# A nanobody against a bacterial methyltransferase-related protein

Our target was a bacterial protein related to methylated-DNA--protein-cysteine methyltransferase, possibly a single domain of it. The site combined helices and loops, with charged side chains lying among tryptophans and other nonpolar residues.

The target sequence: MANVDRPFEAVWKIVKKIPRGRVATYGQISQLIGRRLTPVGVGWAIRAAGDDRIPWQRVVNASGGISTDDQHPGLQRAMLEAEGVRFERDGRIDLARYGWKPRLR

The starting nanobody: EVQLVESGGGVVQPGRSLRLSCAASGFTISSQGTHWVRQAPGKGLEWIGNIDRDGDTDYNPSLKSLVTISRDDSTNTLYLQMNSLRAEDTAIYYCAKIEPFSPFDEDGSILVYWGKGTLVTVSS

The predicted pose of the binder on its target:
Amino acid sequence: MANVDRPFEAVWKIVKKIPRGRVATYGQISQLIGRRLTPVGVGWAIRAAGDDRIPWQRVVNASGGISTDDQHPGLQRAMLEAEGVRFERDGRIDLARYGWKPRLR
Amino acid sequence: EVQLVESGGGVVQPGRSLRLSCAASGFTISSQGTHWVRQAPGKGLEWIGNIDRDGDTDYNPSLKSLVTISRDDSTNTLYLQMNSLRAEDTAIYYCAKIEPFSPFDEDGSILVYWGKGTLVTVSS
């Protein structure tokens, strides 16, 4: 809890810990930072880091869903597939299989 | 306002090299990460790699030995160098950037700016 006055940095630290090939939900990250931000606030924190500072592609919604910004799988999906994540037929990720299960204190 | 325009595609023989360009306008390519992706006929998108604002690159492990991403900040241009091209490298090649956005309705949306793509055909 070293970042009580910097909740965005707390999000960035957690997101950096998500292993390649695993995903975490916005709600899971919110919980891991003691709910200092809502899941929407976690999304804002990820936006503030920018594309190139954290593995943003590993953060997904509560249903295992990713961006719906185009008709194709999109950039996020392509990056996750390069990490070995498989998508279900409906475009969602099986969180039981790919969900990050941290052993954080 | 934000535009990405790929160029340099064409027909090339197997074993040859090709350099693709992506001219950016409406933003400075050194201020954010940018990506190369490709789509082979009948296939989904395949991520090639990115270059971050500090110039550090990350690549799809399956393509790492074949590609190099670079940029020229003075011309605001991103490059993809491809070597030892194979028929399976035939694809439309795109550059892309994301802009995490402020408004969203639900379920986390992002804005991705895509170029129109440039076609590379590797054919004997």
């Amino acid at each position: 809890m070293a970042n009580v006055d910097r909740p965005f940095e707390a999000v960035w630290k957690i997101v950096k810990k998500i292993p390649r090939g695993r995903v975490a939900t916005y709600g899971q990250i919110s919980q891991l930072i003691g709910r200092r931000l809502t899941p929407v606030g976690v999304g804002w924190a990820i936006r503030a880091a920018g594309d190139d500072r954290i593995p943003w592609q590993r953060v997904v919604n509560a249903s295992g869903g990713i961006s719906t910004d185009d008709q194709h799988p999109g950039l996020q999906r392509a990056m996750l597939e390069a990490e070995g994540v498989r998508f279900e037929r409906d475009g969602r990720i099986d969180l039981a299989r790919y969900g990050w299960k941290p052993r954080l204190r | 306002e934000v535009q990405l325009v790929e160029s340099g595609g064409g027909v090339v023989q197997p074993g040859r090299s090709l350099r693709l360009s992506c001219a950016a306008s409406g933003f400075t390519i050194s201020s954010q990460g940018t990506h190369w992706v490709r789509q082979a006929p009948g296939k989904g998108l395949e991520w090639i790699g990115n270059i971050d604002r500090d110039g550090d690159t990350d690549y799809n492990p399956s393509l790492k030995s074949l590609v190099t991403i670079s940029r020229d900040d003075s011309t605001n241009t991103l490059y993809l160098q491809m070597n030892s091209l194979r028929a399976e490298d035939t694809a439309i090649y795109y550059c892309a950037k994301i802009e995490p956005f402020s408004p969203f309705d639900e379920d986390g949306s992002i804005l991705v700016y895509w170029g129109k793509g440039t076609l590379v055909t590797v054919s004997s």

All the structures here were computed, and every verdict on binding came from a prediction rather than a measurement. Numbering runs sequentially along each chain, without an antibody scheme. At each step we compare a variant with the parent sequence, meaning the best design up to that point.

## CDR1 and target D51

We began with the swap H35R in the binder's CDR1, which ranked worse. The histidine had hydrogen-bonded to target D51 and rested against target L75 and M79. Arginine might seem a natural partner for an aspartate, but the variant could not be placed reliably, so it offered no contacts to explain the result. H35 stayed.

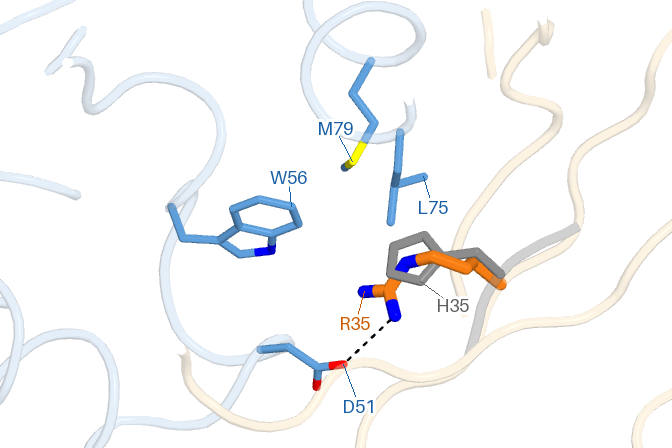
H35R is shown with the old side chain in gray, the new one in orange, and target D51, W56, L75 and M79 in blue. Each close-up shows one of several predicted models, with close polar atoms joined by dashes; the text goes by what most predictions agree on, which may be fewer bonds.

## CDR3 along the target's helices and loops

Next came S109H in CDR3, and it ranked far better. Serine had only grazed target T68, whereas histidine hydrogen-bonded to it, perhaps thanks to its longer reach. Binder F101 also gained a backbone hydrogen bond to target R47. Binder D52 no longer sat close to the like charge of target D52, although binder H35 lost its hydrogen bond to target D51. The benefit may therefore have been spread across the interface. S109H entered the parent sequence.

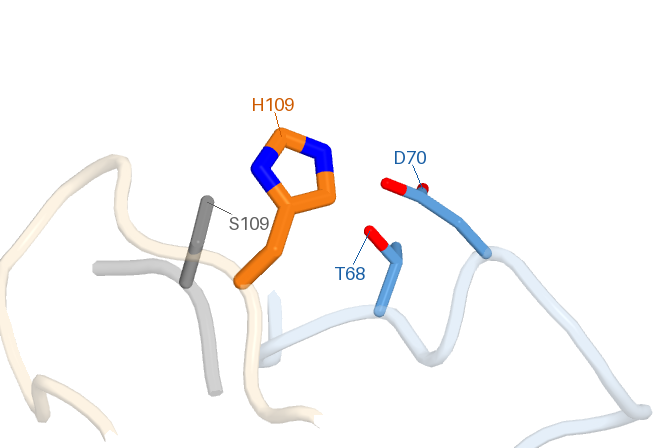
S109H appears beside target T68 and D70.

The CDR3 swaps I98L, D107S and L111K together ranked better. Leucine 98 kept isoleucine's packing against target D51 and W56, though not L75. Serine 107 brushed target N61 and I66, and lysine 111 came just within reach of the oppositely charged target D69. Elsewhere, binder I110 met target R47 and binder W114 met target Q71, while F101's backbone bond disappeared. We cannot credit any single swap, and all three were carried forward.

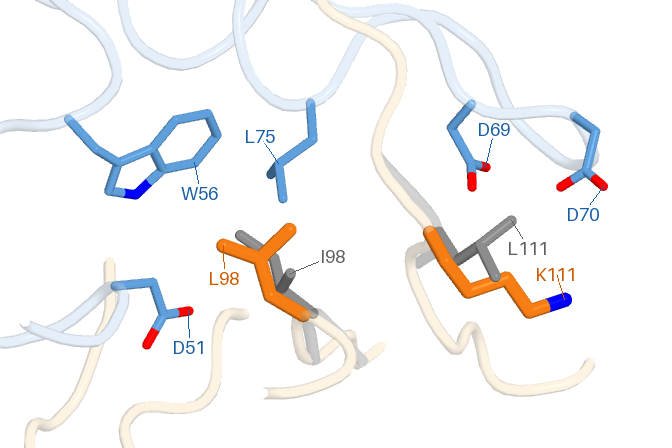
I98L and L111K are drawn with target D51, W56, D69, D70 and L75.

With F101Y, also in CDR3, the ranking hardly moved. Tyrosine lay against target R47 and A48, where phenylalanine had only skimmed R47. However, binder I110, V112 and W114 lost packing against target R47, D69 and Q71, respectively, which may have cancelled the gain. The parent sequence kept F101.

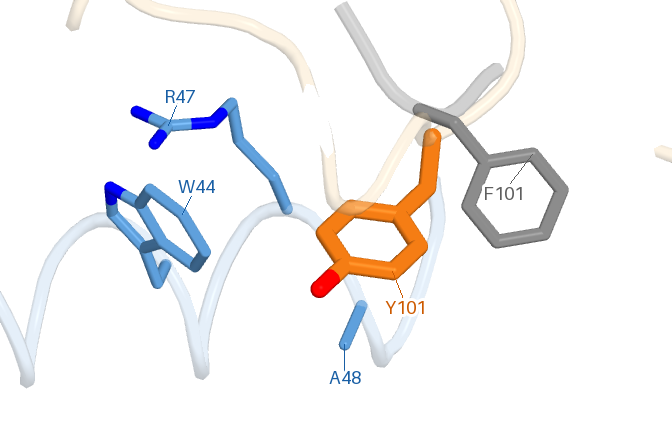
F101Y is shown near target W44, R47 and A48.

Further along the loop, E106Y ranked about the same. Glutamate's backbone hydrogen bond to target N61 gave way to tyrosine packing against target V40, while binder Y94 and W114 lost contact with target H72 and Q71. That looked like an even trade, and the swap was dropped.

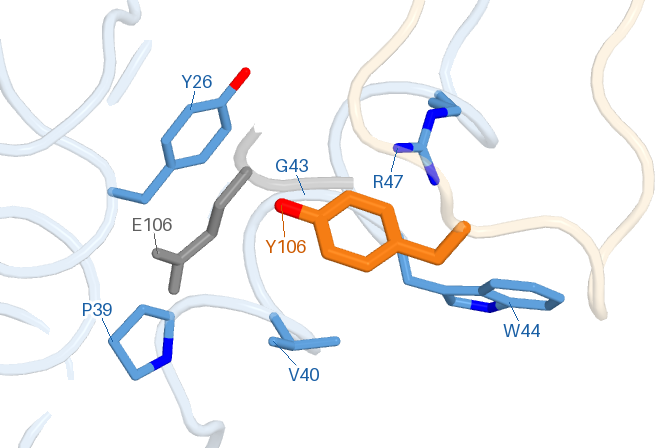
E106Y is drawn with the old binder laid onto the new pose, near target V40, G43, W44 and R47.

## CDR2 and the charged loop

The CDR2 swap R53E ranked far worse. Both chains had a D52 and an R53, so let us take this slowly. Binder R53 had formed a salt bridge and a backbone hydrogen bond with target D52, while sitting near the like charge of target R53. Glutamate made a salt bridge with target R53 instead and gave up those links to target D52.

Binder N50 picked up a hydrogen bond to target D52, but binder G33 lost its own, and binder I110 left target R47. Holding the aspartate apparently mattered more than relieving the repulsion between arginines. The binder kept R53.

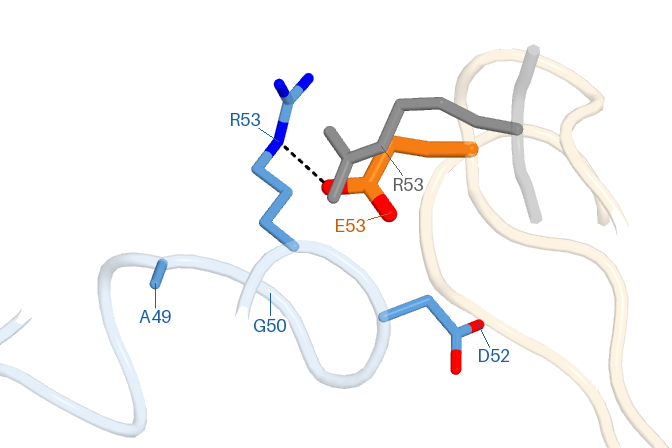
Binder swap R53E faces target A49, G50, D52 and R53.

## CDR3 around target W44 and W56

Back in CDR3, G108P ranked better. Glycine had made only glancing contact with target I66, S67 and T68, whereas proline sat against the helix at target G43 and W44. Binder P100 gained a backbone hydrogen bond to target R47, and binder H35 and R53 gained packing against target D51 and D52, though some contacts elsewhere were lost. Proline restricts the backbone and offers a nonpolar ring, so it plausibly both shaped the loop and suited the tryptophan surface. It joined the parent sequence.

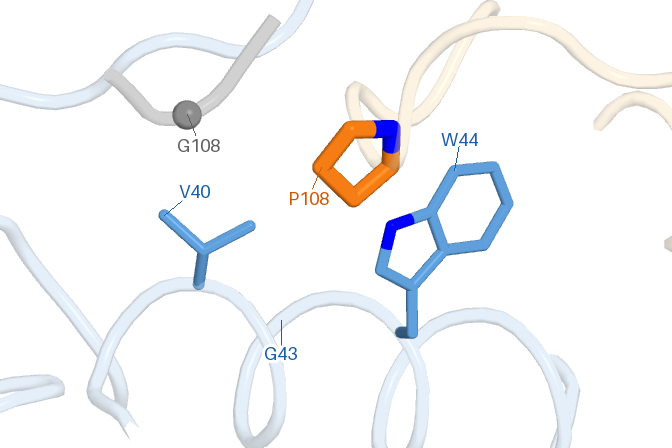
G108P is shown with the old binder laid onto the new pose, beside target V40, G43 and W44.

The step to E106I left the ranking essentially unchanged. Both side chains only grazed target W44. Binder P108 gained contact with target V40, but binder D105 came off target W44 and P100 lost its bond to target R47. As with tyrosine, a more hydrophobic residue seemed to add little here, and E106 remained.

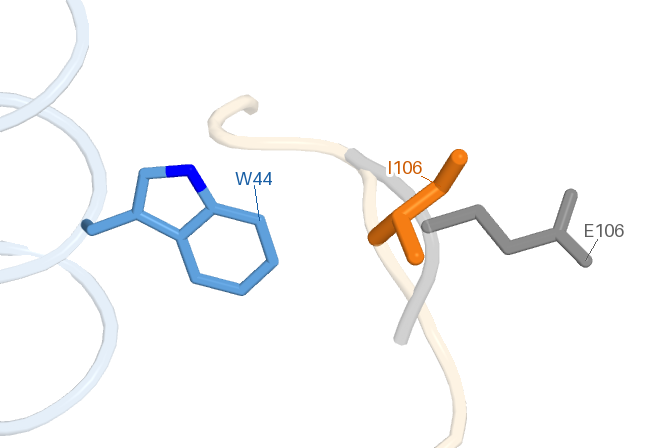
E106I appears next to target W44.

F101Q also ranked level with the parent sequence. By now binder F101 lay against target W44, R47 and A48. Glutamine preserved that packing and added a hydrogen bond to the A48 backbone, while binder H109 settled against target S67. An aromatic ring seemed unnecessary, and the new bond may merely have repaid the cost of taking an amide out of water. The swap was not kept.

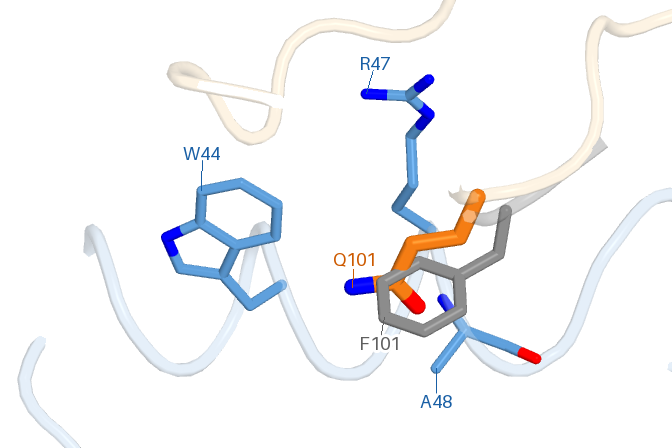
F101Q is drawn against target W44, R47 and A48.

At the base of CDR3, L98K ranked worse. Leucine had touched target D51 and W56, but lysine held only W56 and formed no salt bridge with the aspartate. Binder H35 and L45 lost packing against target D51 and G74, although binder W114 gained a hydrogen bond to target D69. An unpaired charge was probably costly beside the tryptophan, and L98 stayed.

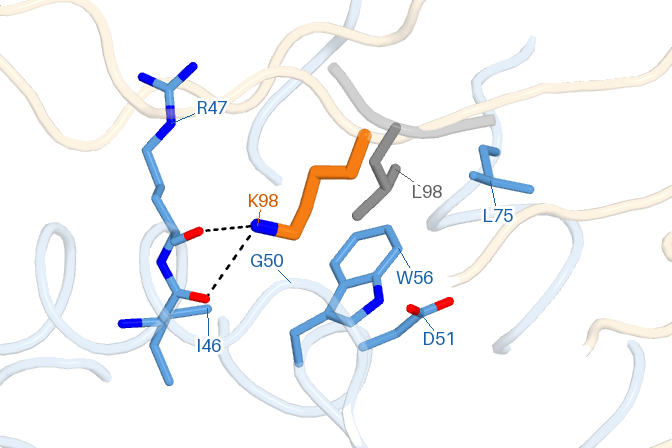
L98K sits among target I46, R47, D51, W56 and L75.

Combining R53K in CDR2 with L98H and I110L in CDR3 gave a design that ranked far worse. Lysine 53 kept the salt bridge to target D52 but lost the backbone hydrogen bond. Histidine 98 hydrogen-bonded to target W56 and exchanged contact with target D51 for L75. Leucine 110 stayed on W56, but its backbone pairing moved from target D69 to T68.

The whole binder shifted, gaining CDR3 contacts with target Y26, W44 and R47 as binder H35 and L45 let go of target D51 and G74. No swap could be blamed alone, and none was retained.

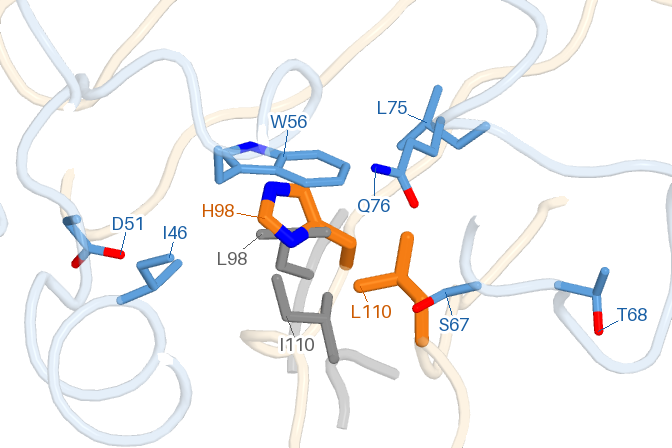
I110L and L98H are shown with target D51, W56, S67, T68 and L75.

## The CDRs around target D52 and R47

In CDR1, Q32T made no real difference to the ranking. A faint contact with target D52 became a faint contact with target D51, suggesting a position at the rim of the interface. The parent sequence was unchanged.

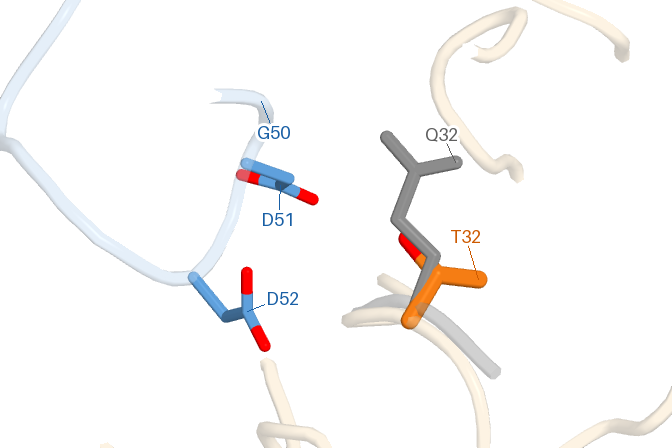
Q32T lies near target G50, D51 and D52.

The next step paired R53S in CDR2 with D105Y and S107T in CDR3, and it ranked worse. Serine 53 hydrogen-bonded to target D52 but could not replace the salt bridge. Tyrosine 105 stayed against target W44 without aspartate's salt bridge to target R47, and threonine 107 lost serine's light touch on those residues. The missing charge pairs were a plausible cause, though their effects were not separated. All three swaps were discarded.

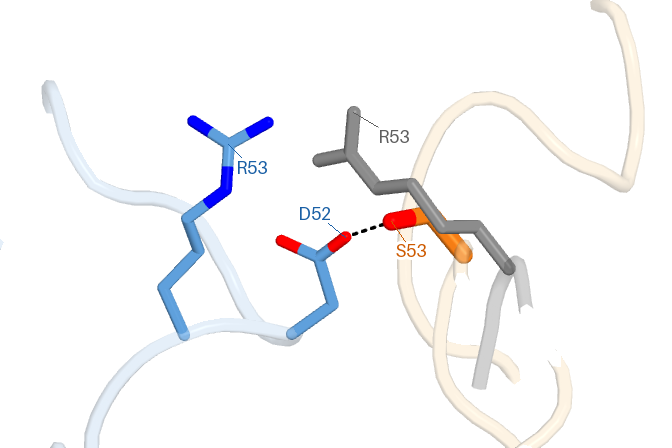
Binder swap R53S is drawn with target D52 and R53.

When R53N came with the CDR3 swaps E99P and K111R, the design ranked far worse. Asparagine 53 lost the hold on target D52 and only skimmed target D51. Binder positions 99 and 111 lost their slight contacts with target R47 and D69, and P100's backbone bond to R47 vanished. The lost salt bridge could have contributed, as could a loop distorted by adjacent prolines. The parent sequence stood.

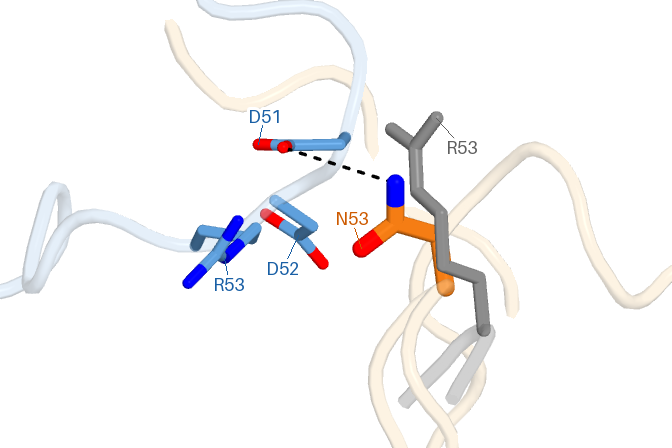
Binder swap R53N appears with target D51, D52 and R53.

Q32S in CDR1 ranked on a par with the parent sequence. Serine, like glutamine, just brushed target D52, and binder H109 gained packing against target S67. This again suggested that position 32 carried little load, and Q32 remained.

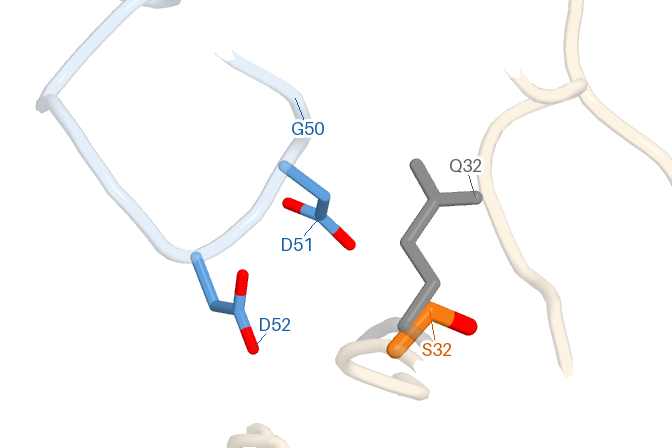
Q32S is shown beside target G50, D51 and D52.

For H109L in CDR3, the ranking held steady. In this parent sequence, histidine no longer bonded to target T68 and only grazed target R47 and S67. Leucine rested against S67 and made a backbone hydrogen bond to R47. Histidine's polar ring thus seemed dispensable in this setting, but leucine brought no advantage and was not adopted.

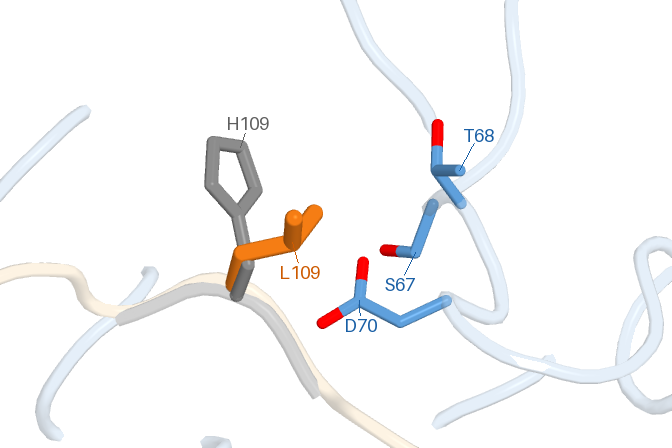
H109L is drawn near target S67, T68 and D70.

## The interface as a whole

The best design carried I98L, D107S, G108P, S109H and L111K, all in CDR3. It ranked far better than the start, and its interface was predicted with confidence.

Its sequence: EVQLVESGGGVVQPGRSLRLSCAASGFTISSQGTHWVRQAPGKGLEWIGNIDRDGDTDYNPSLKSLVTISRDDSTNTLYLQMNSLRAEDTAIYYCAKLEPFSPFDESPHIKVYWGKGTLVTVSS

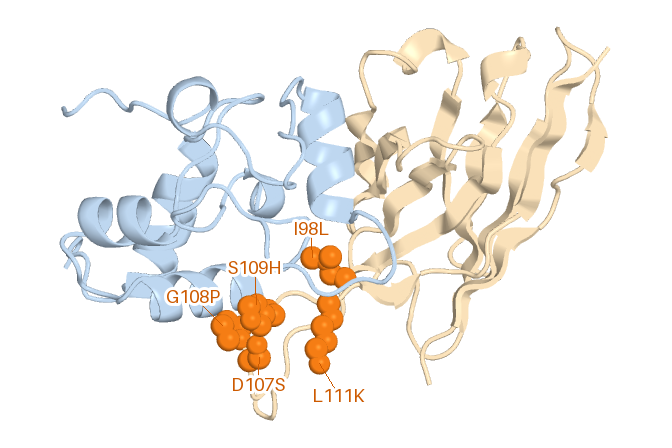
The whole complex is shown with the target in pale blue, the binder in pale orange, and side chains changed from the start as orange spheres.

So what did this target want? At its charged loop, the predictions favored binder H35 against target D51 and binder R53 against target D52. Around target W56 they favored aliphatic side chains, binder L98 and I110, with the latter's backbone paired to target D69. On the helix bearing target W44 and R47, they favored proline at binder 108, accompanied by an acidic D105 and the backbone of P100.

Other contacts were modelled but never tested by a swap. Binder D58 paired with target R20, and framework L45, W47 and W114 covered the target from H72 to A82. Binder positions 32, 101 and 106 tolerated the alternatives tried, and 109 accepted leucine in place of histidine.

The predictions argued against arginine at binder 35 and lysine at 98, despite the nearby aspartate, and strongly against reversing the charge at 53. Every design that gave up binder R53 ranked worse, although only the glutamate swap tested that position alone.